# Nanobody substitutions against uroporphyrin-III C-methyltransferase

Target, bacterial uroporphyrin-III C-methyltransferase: MSKKISERVKLKRAYETPVTDDGIRVLVDRLWPRGVKKTEAAIDHWMKELAPSTELRKWFGHDPARWDEFRKRYAAEIHENRDELDRLRGLIADGTVTLVYSAHDETHNDAVVLREILLSDLPPN

Starting nanobody, numbered sequentially: QLQLVESGGGLVQAGGSMRLSCAASRNIEFLTMGWHRQAPGKQRELVAKILYDVPDYADSVKGRFTISRDNTKNTVYLQMNSLKVEDTAVYYCAALNPSTTELYWGQGTQVTVSS

Modelled complex:
């Protein structure tokens, strides 16, 4: 329990090789990544409900000019799915979690925002 | 760096209402803003937080307290309704940068709820 939450919530593209240090691997895409074999992905949980809605994802289109609005709208969608978010928080309480995503843009994607939301927990005291 | 200044505390009767404000010296849009409180002889505890427009509350204040923000004024608010004697505490504004994990605190404002 000596690691900070920022070191325990990792991001990794679905196309990179899984390693033991990934801890619990959680896929946060709504659709399974193309070309990734389920037998080799080492996905422990597929949390489709935490992915952005199809409408929001299509609107965003990975357009950096829409990034700030996407972050706000996606955070609102996550708020409406509190039970699933709390399940993910429970996994993080137990150790390292890697959020797995397929997006090409490693800076402007939903997993980045989800990690921000998870790291936004002010300390209890 | 970031300076946080609370205001709005004071004495209020049980059942009453009070609004706290926290003015920030810089833009707060992408920070997690929140309120902690510390009652006499107790540890400081998280009361409410907000990221963008998404609030979260401690169970003890749900339905009674509302956190909000005005990014144009770099100000965050805590509206406290149906106050109880056990809400008596020093209330601290907090800001967290999720990217750097830097944490900033205000000086605190006293809220006293009398029966």
């Amino acid at each position: 329990m000596s690691k900070k939450i920022s070191e325990r919530v990792k991001l990794k593209r679905a196309y990179e090789t899984p390693v033991t240090d990934d801890g619990i691997r959680v896929l946060v895409d709504r659709l399974w990544p193309r070309g990734v074999k389920k037998t080799e992905a080492a996905i422990d949980h597929w949390m489709k409900e935490l992915a952005p809605s199809t409408e929001l994802r299509k609107w965003f289109g990975h357009d950096p000019a829409r990034w700030d609005e996407f972050r706000k709208r996606y955070a609102a969608e996550i708020h409406e799915n509190r039970d699933e978010l709390d399940r993910l928080r429970g996994l993080i309480a137990d150790g390292t979690v890697t959020l797995v995503y397929s997006a090409h843009d490693e800076t402007h994607n939903d997993a980045v925002v989800l990690r921000e939301i998870l790291l936004s927990d002010l300390p209890p005291n | 760096q970031l300076q946080l200044v609370e205001s709005g505390g004071g004495l209020v009767q049980a059942g009453g209402s009070m609004r706290l404000s926290c003015a920030a010296s810089r833009n707060i849009e992408f920070l997690t803003m929140g309120w902690h409180r510390q009652a006499p002889g107790k540890q400081r505890e998280l009361v409410a937080k907000i990221l963008y427009d998404v609030p979260d509350y401690a169970d003890s204040v749900k339905g009674r307290f509302t956190i909000s923000r005005d990014n144009t004024k770099n100000t965050v608010y805590l509206q406290m309704n149906s106050l109880k004697v056990e809400d008596t505490a020093v209330y601290y504004c907090a800001a967290l940068n999720p990217s750097t994990t830097e944490l900033y605190w205000g000086q605190g404002t006293q809220v006293t709820v009398s029966s």

Nothing here is measured in a lab: both the structures and the outcomes are computed predictions.

## Leu51Phe and Ala94Gln

The predicted outcome of Leu51Phe with Ala94Gln is a loss of binding against the starting design, our baseline. In CDR2, Leu51 rests on target Ile117, whereas Phe51 meets target Arg71 and Ala75. In CDR3, residue 94 trades packing against target Leu122 for a hydrogen bond to the Ser120 backbone. The whole binder shifts, and neither substitution can be blamed alone.

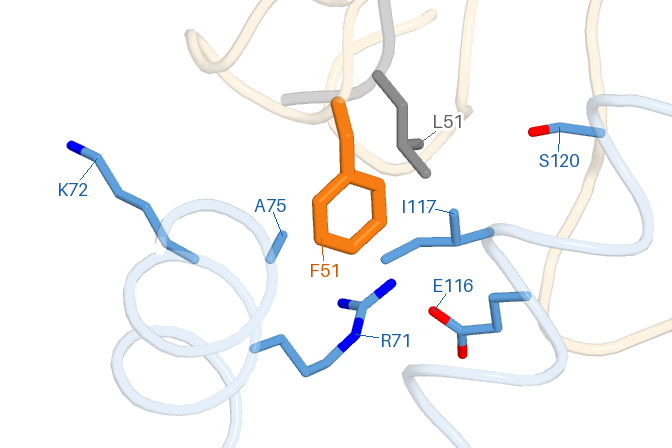
Leu51Phe near target Arg71, Ala75 and Ile117, with the old side chain gray, the new one orange and target residues blue. Each close-up shows one of several predicted models, with close polar atoms joined by dashes; the text follows the consensus of the predictions, so the two can differ.

## Tyr52Glu

The Tyr52Glu mutant is predicted to associate far less readily than the baseline. Tyr52 in CDR2 lies against target Arg71, Lys72 and Ala75 and hydrogen bonds to Arg71 and Glu116. With glutamate, no reliable binding arrangement emerges. A charge that complements the basic neighbours probably cannot replace the ring's broad surface.

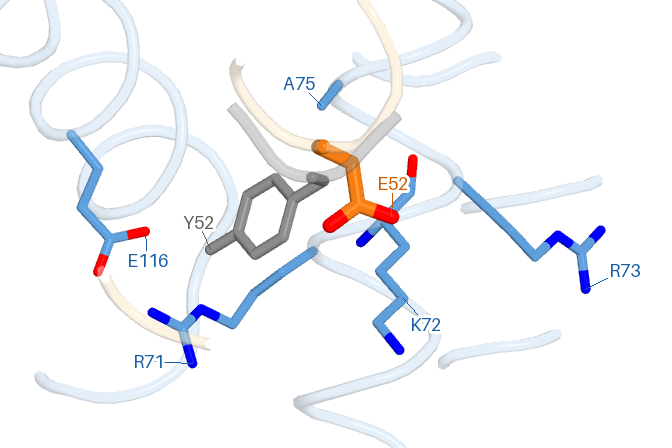
Tyr52Glu overlaid on the baseline pose, near target Arg71, Lys72, Ala75 and Glu116.

## Asp56Ile

With Asp56Ile included, the binder is expected to fall far short of the baseline. Asp56 in CDR2 forms a salt bridge with target Arg82, which isoleucine cannot do. A greasy side chain may be unwelcome here, but the mutant's placement is too uncertain to establish a cause.

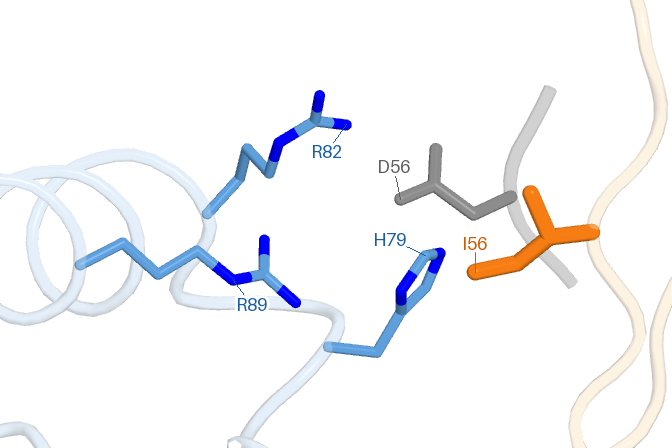
Asp56Ile with target His79, Arg82 and Arg89.

## Phe30Arg

Predicted affinity following Phe30Arg stays about level with the baseline, which is kept. Phe30 in CDR1 sits against target Asp68 and Arg71. Arginine makes a salt bridge with Asp68 but brings its positive charge close to Arg71, so benefit and cost may cancel.

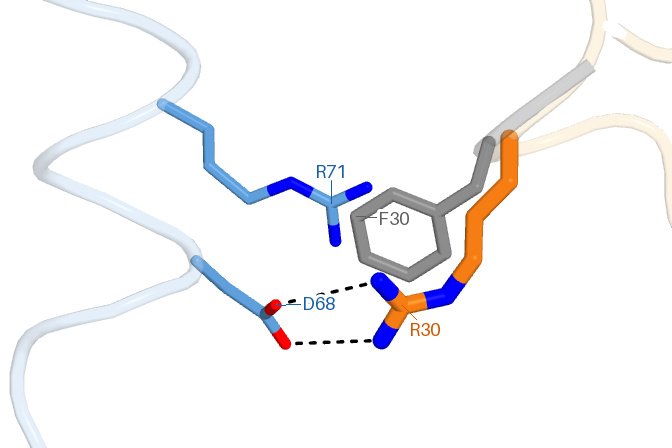
Phe30Arg beside target Asp68 and Arg71.

## Phe30Leu and Thr32Asp

The outcome of Phe30Leu with Thr32Asp is a large predicted loss of binding. In the baseline, Phe30 covers target Asp68 and Arg71, while Thr32 contacts target Ser120 and Leu122 and hydrogen bonds to the Ser120 backbone. The mutant cannot be placed reliably. Burying a charge beside Leu122 could be costly, though the pair does not isolate that effect.

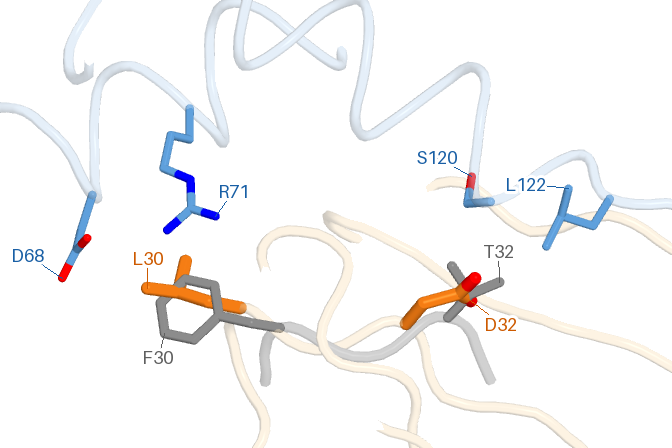
Phe30Leu and Thr32Asp with target Asp68, Arg71, Ser120 and Leu122.

## Thr32Val and Val54Ile

The mutant carrying Thr32Val and Val54Ile is predicted to associate more readily, and becomes the baseline. Val32 gives up threonine's hydrogen bond but still meets target Ser120 and Leu122. Ile54 keeps target Ala75 and His79 while losing Ala76.

Elsewhere, binder Ser99 gains a hydrogen bond to target Glu116, and binder Asp56 loses its salt bridge. Valine, shaped like threonine but nonpolar, may suit Leu122 better, although either substitution could supply the gain.

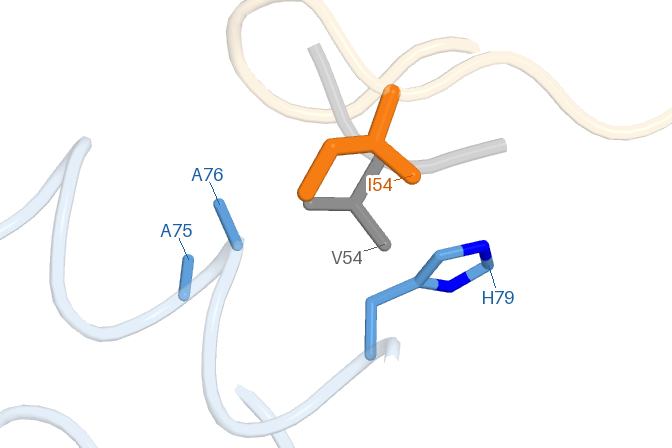
Val54Ile beside target Ala75, Ala76 and His79.

## Val32Leu and Tyr52Met

With Val32Leu and Tyr52Met included, the binder is expected to underperform the baseline by a wide margin. Leu32 keeps target Ser120 but loses Leu122, and Met52 keeps target Arg71 and Ala75 but loses Lys72. Both replacements are hydrophobic, which suggests that shape also matters at one or both sites.

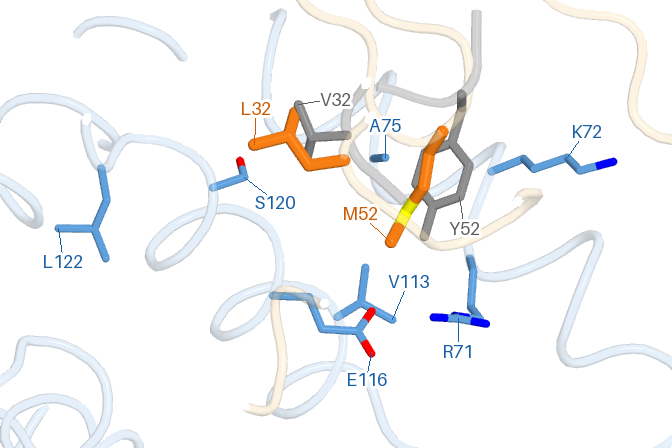
Val32Leu and Tyr52Met with target Arg71, Lys72, Ala75, Ser120 and Leu122.

## Phe30Thr

Predicted affinity following Phe30Thr drops below the baseline. Where the ring spans target Asp68 and Arg71, threonine only grazes Arg71, and neighbouring binder Glu29 loses its salt bridge with target Lys72. Threonine is probably too short for this patch of helix.

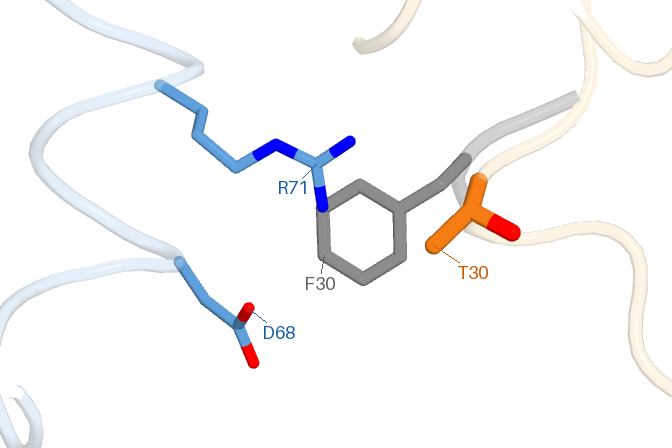
Phe30Thr beside target Asp68 and Arg71.

## Phe30Leu

The computed outcome of Phe30Leu alone is weaker binding than the baseline. Leucine makes only glancing contact with target Asp68 and Arg71. Being nonpolar is apparently not enough to replace phenylalanine's reach and flat face.

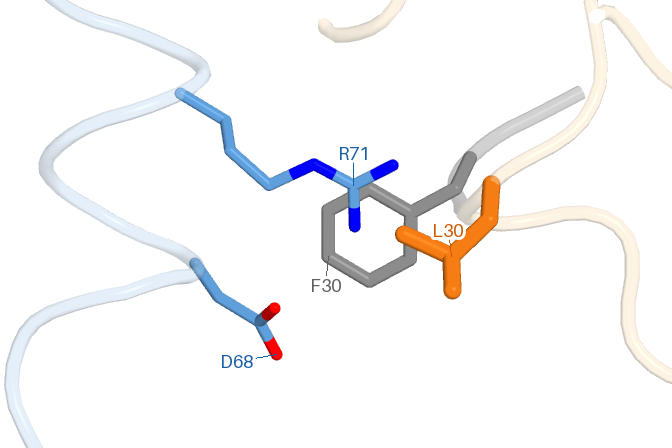
Phe30Leu beside target Asp68 and Arg71.

## Met33Thr and Asp56Ser

The mutant with Met33Thr and Asp56Ser is predicted to associate less readily than the baseline. Before and after, residue 33 only brushes target Leu122 and residue 56 has no steady partner, so their contacts do not explain the result. Binder Leu46 loses its backbone hydrogen bond with target Pro124, suggesting an indirect effect.

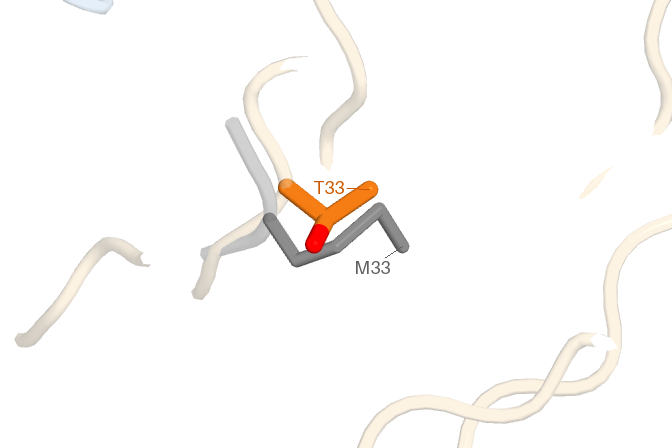
Met33Thr, with no target residue near enough to draw.

## Phe30Glu

As long as Phe30Glu is included, the binder is expected to trail far behind the baseline. Glutamate replaces the ring's packing with a salt bridge to target Arg71, while binder Ser99 loses its bond to target Glu116. Lost packing and an acid placed near target Asp68 may outweigh the new charge pair.

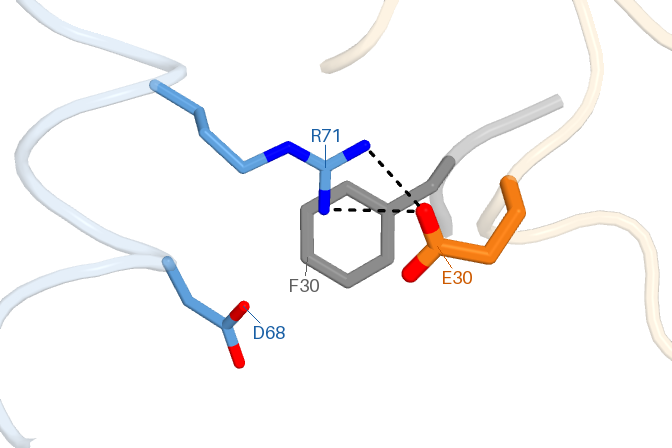
Phe30Glu beside target Asp68 and Arg71.

## Lys49Gln

Predicted affinity following Lys49Gln increases, and this mutant becomes the baseline. Lys49 in CDR2 forms a salt bridge with target Asp121. Glutamine hydrogen bonds to that residue instead, and also lies against target Leu122 and bonds to its backbone. Binder Arg44 gains a bond to the backbone of target Asn125.

An amide can both donate and accept hydrogen bonds, which may suit the exposed backbone of the target's C-terminal tail better than a charge does.

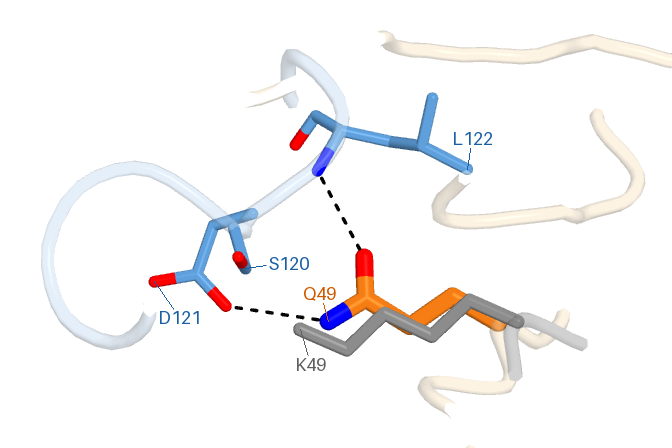
Lys49Gln beside target Ser120, Asp121 and Leu122.

## Tyr52Glu and Ile54Leu

The outcome of Tyr52Glu with Ile54Leu is a large computed loss of binding. In the baseline, these positions cover target Arg71, Lys72, Ala75 and His79, but the mutant finds no dependable placement. Tyr52Glu behaves this way alone, so we learn little about Leu54.

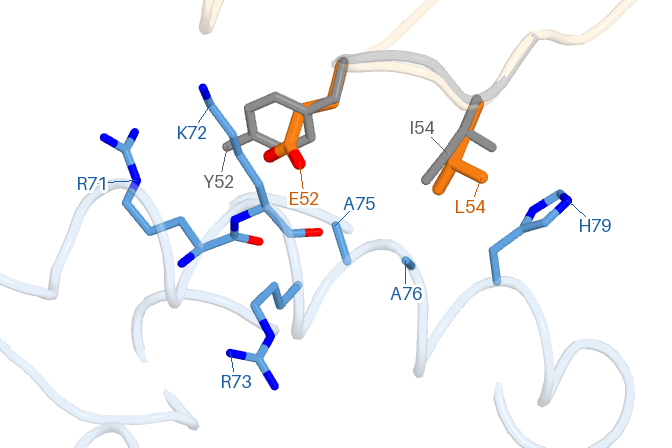
Tyr52Glu and Ile54Leu overlaid on the baseline pose, near target Arg71, Lys72, Ala75 and His79.

## Ile54Val and Pro98Leu

The mutant combining Ile54Val and Pro98Leu is predicted to associate far less readily than the baseline. Residue 54 still touches target Ala75 and His79. In CDR3, residue 98 moves from target Leu119 and Ser120 to Glu116 and Ser120, and binder Ser99 loses its bond to Glu116. Proline's rigidity may hold this loop in shape, but the reversion at 54 could also contribute.

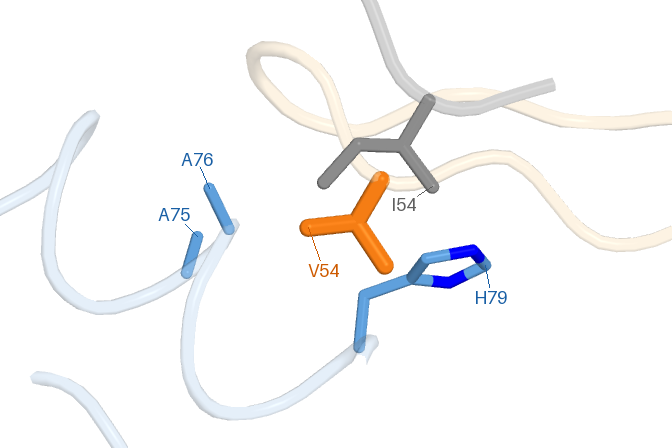
Ile54Val beside target Ala75, Ala76 and His79.

## Tyr52Val

With Tyr52Val included, the binder is expected to perform far below the baseline. No trustworthy arrangement of the complex emerges. Short, branched valine probably cannot span target Arg71, Lys72 and Ala75 as tyrosine does, so removing the ring appears costly even without adding a charge.

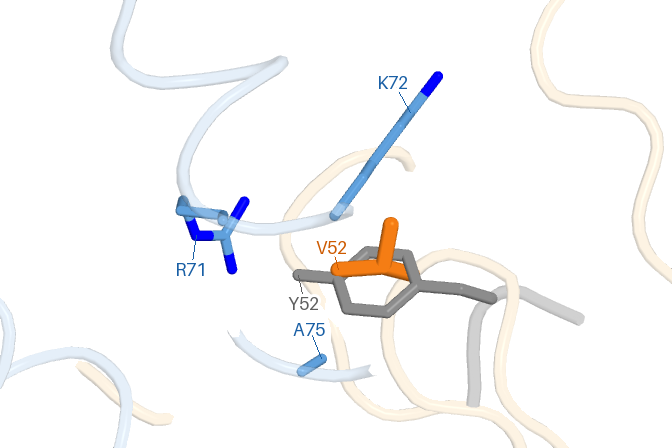
Tyr52Val with target Arg71, Lys72 and Ala75.

## Leu51Tyr

Predicted affinity following Leu51Tyr rises, and the substitution joins the baseline. Leu51 at this stage contacts only target Ser120, while tyrosine reaches Ile117 too. Binder Pro98 gains contact with target Glu116, although binder Gln49 loses its bond to target Asp121 and its packing against Leu122. The larger ring plausibly fills the space better. The earlier Phe51 comes with Ala94Gln in another background, so it cannot tell us whether the hydroxyl matters.

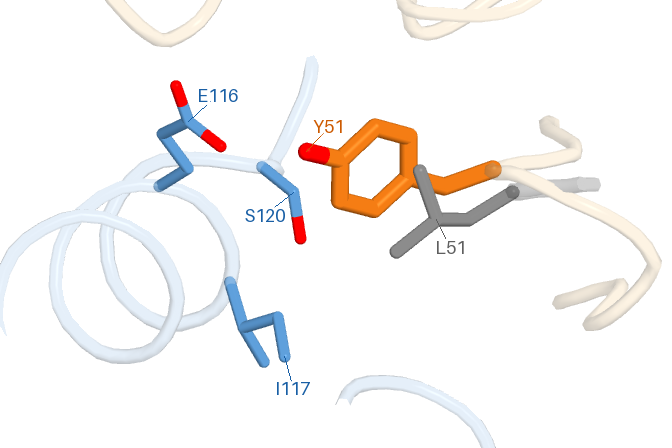
Leu51Tyr beside target Glu116, Ile117 and Ser120.

## Ile28Val

The predicted outcome of Ile28Val is no real change in binding, and the baseline stays. Neither side chain at this CDR1 position makes lasting contact with the target, which probably explains why trimming a carbon matters so little.

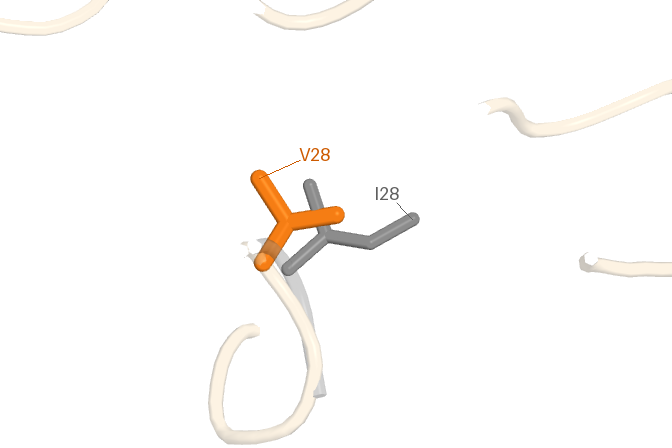
Ile28Val, with no target residue near enough to draw.

## Leu96Lys and Ser99Asn

The mutant with Leu96Lys and Ser99Asn is predicted to associate less readily than the baseline. Residue 96 exchanges packing against target Leu122 for hydrogen bonds to the backbones of Leu119 and Asp121. Asn99 keeps the bond to target Glu116 and adds packing there. The new polar contacts may not repay the lost hydrophobic one, though neither substitution is tested alone.

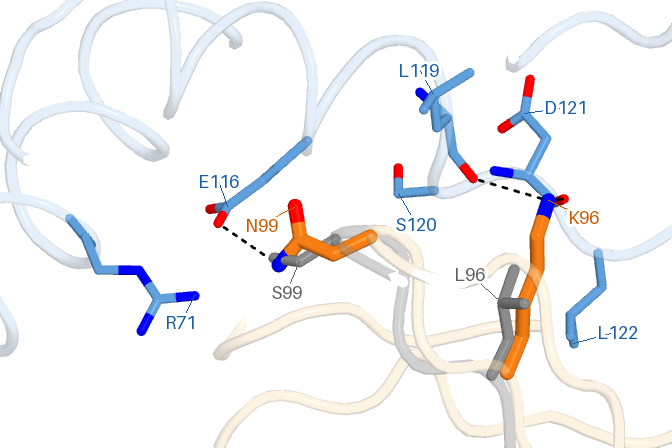
Leu96Lys and Ser99Asn with target Glu116, Leu119, Asp121 and Leu122.

## What this target wants

The best design carries Thr32Val, Lys49Gln, Leu51Tyr and Val54Ile. Its interface is confidently modelled, and its predicted binding is far better than the starting nanobody's.

Final sequence: QLQLVESGGGLVQAGGSMRLSCAASRNIEFLVMGWHRQAPGKQRELVAQIYYDIPDYADSVKGRFTISRDNTKNTVYLQMNSLKVEDTAVYYCAALNPSTTELYWGQGTQVTVSS

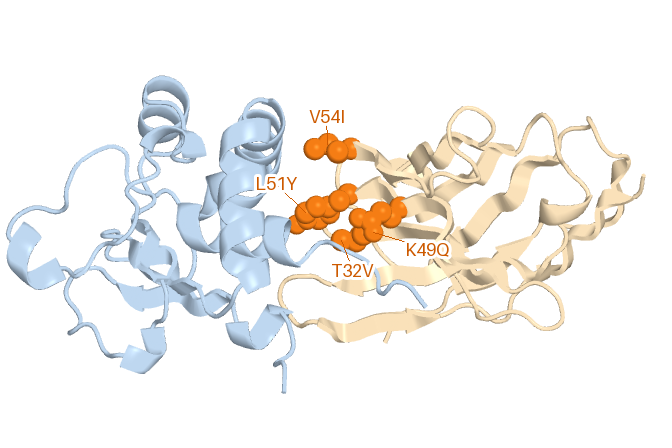
The final complex, with the target pale blue, the binder pale orange and side chains that differ from the start as orange spheres.

Against the target's helices, the predictions favor broad aromatic side chains: binder Tyr52 over Arg71, Lys72 and Ala75, binder Phe30 over Asp68 and Arg71, and binder Tyr51 against Ile117. Arginine is tolerated at 30 in the starting design. Binder Ile54 meets target His79, and binder Pro98 and Ser99 engage target Glu116.

Along the target's tail, they favor nonpolar packing around Leu122, from binder Val32, Leu46, Ala94 and Leu96. Hydrogen bonds to the tail's backbone come from a neutral Gln49 and the framework residues His36, Arg44 and Leu46.

The predictions argue against smaller or acidic residues at binder positions 30 and 52, and against isoleucine at 56. Charges at 32 or 96, leucine at 32 and replacing Pro98 also look risky, though that evidence comes only from paired substitutions.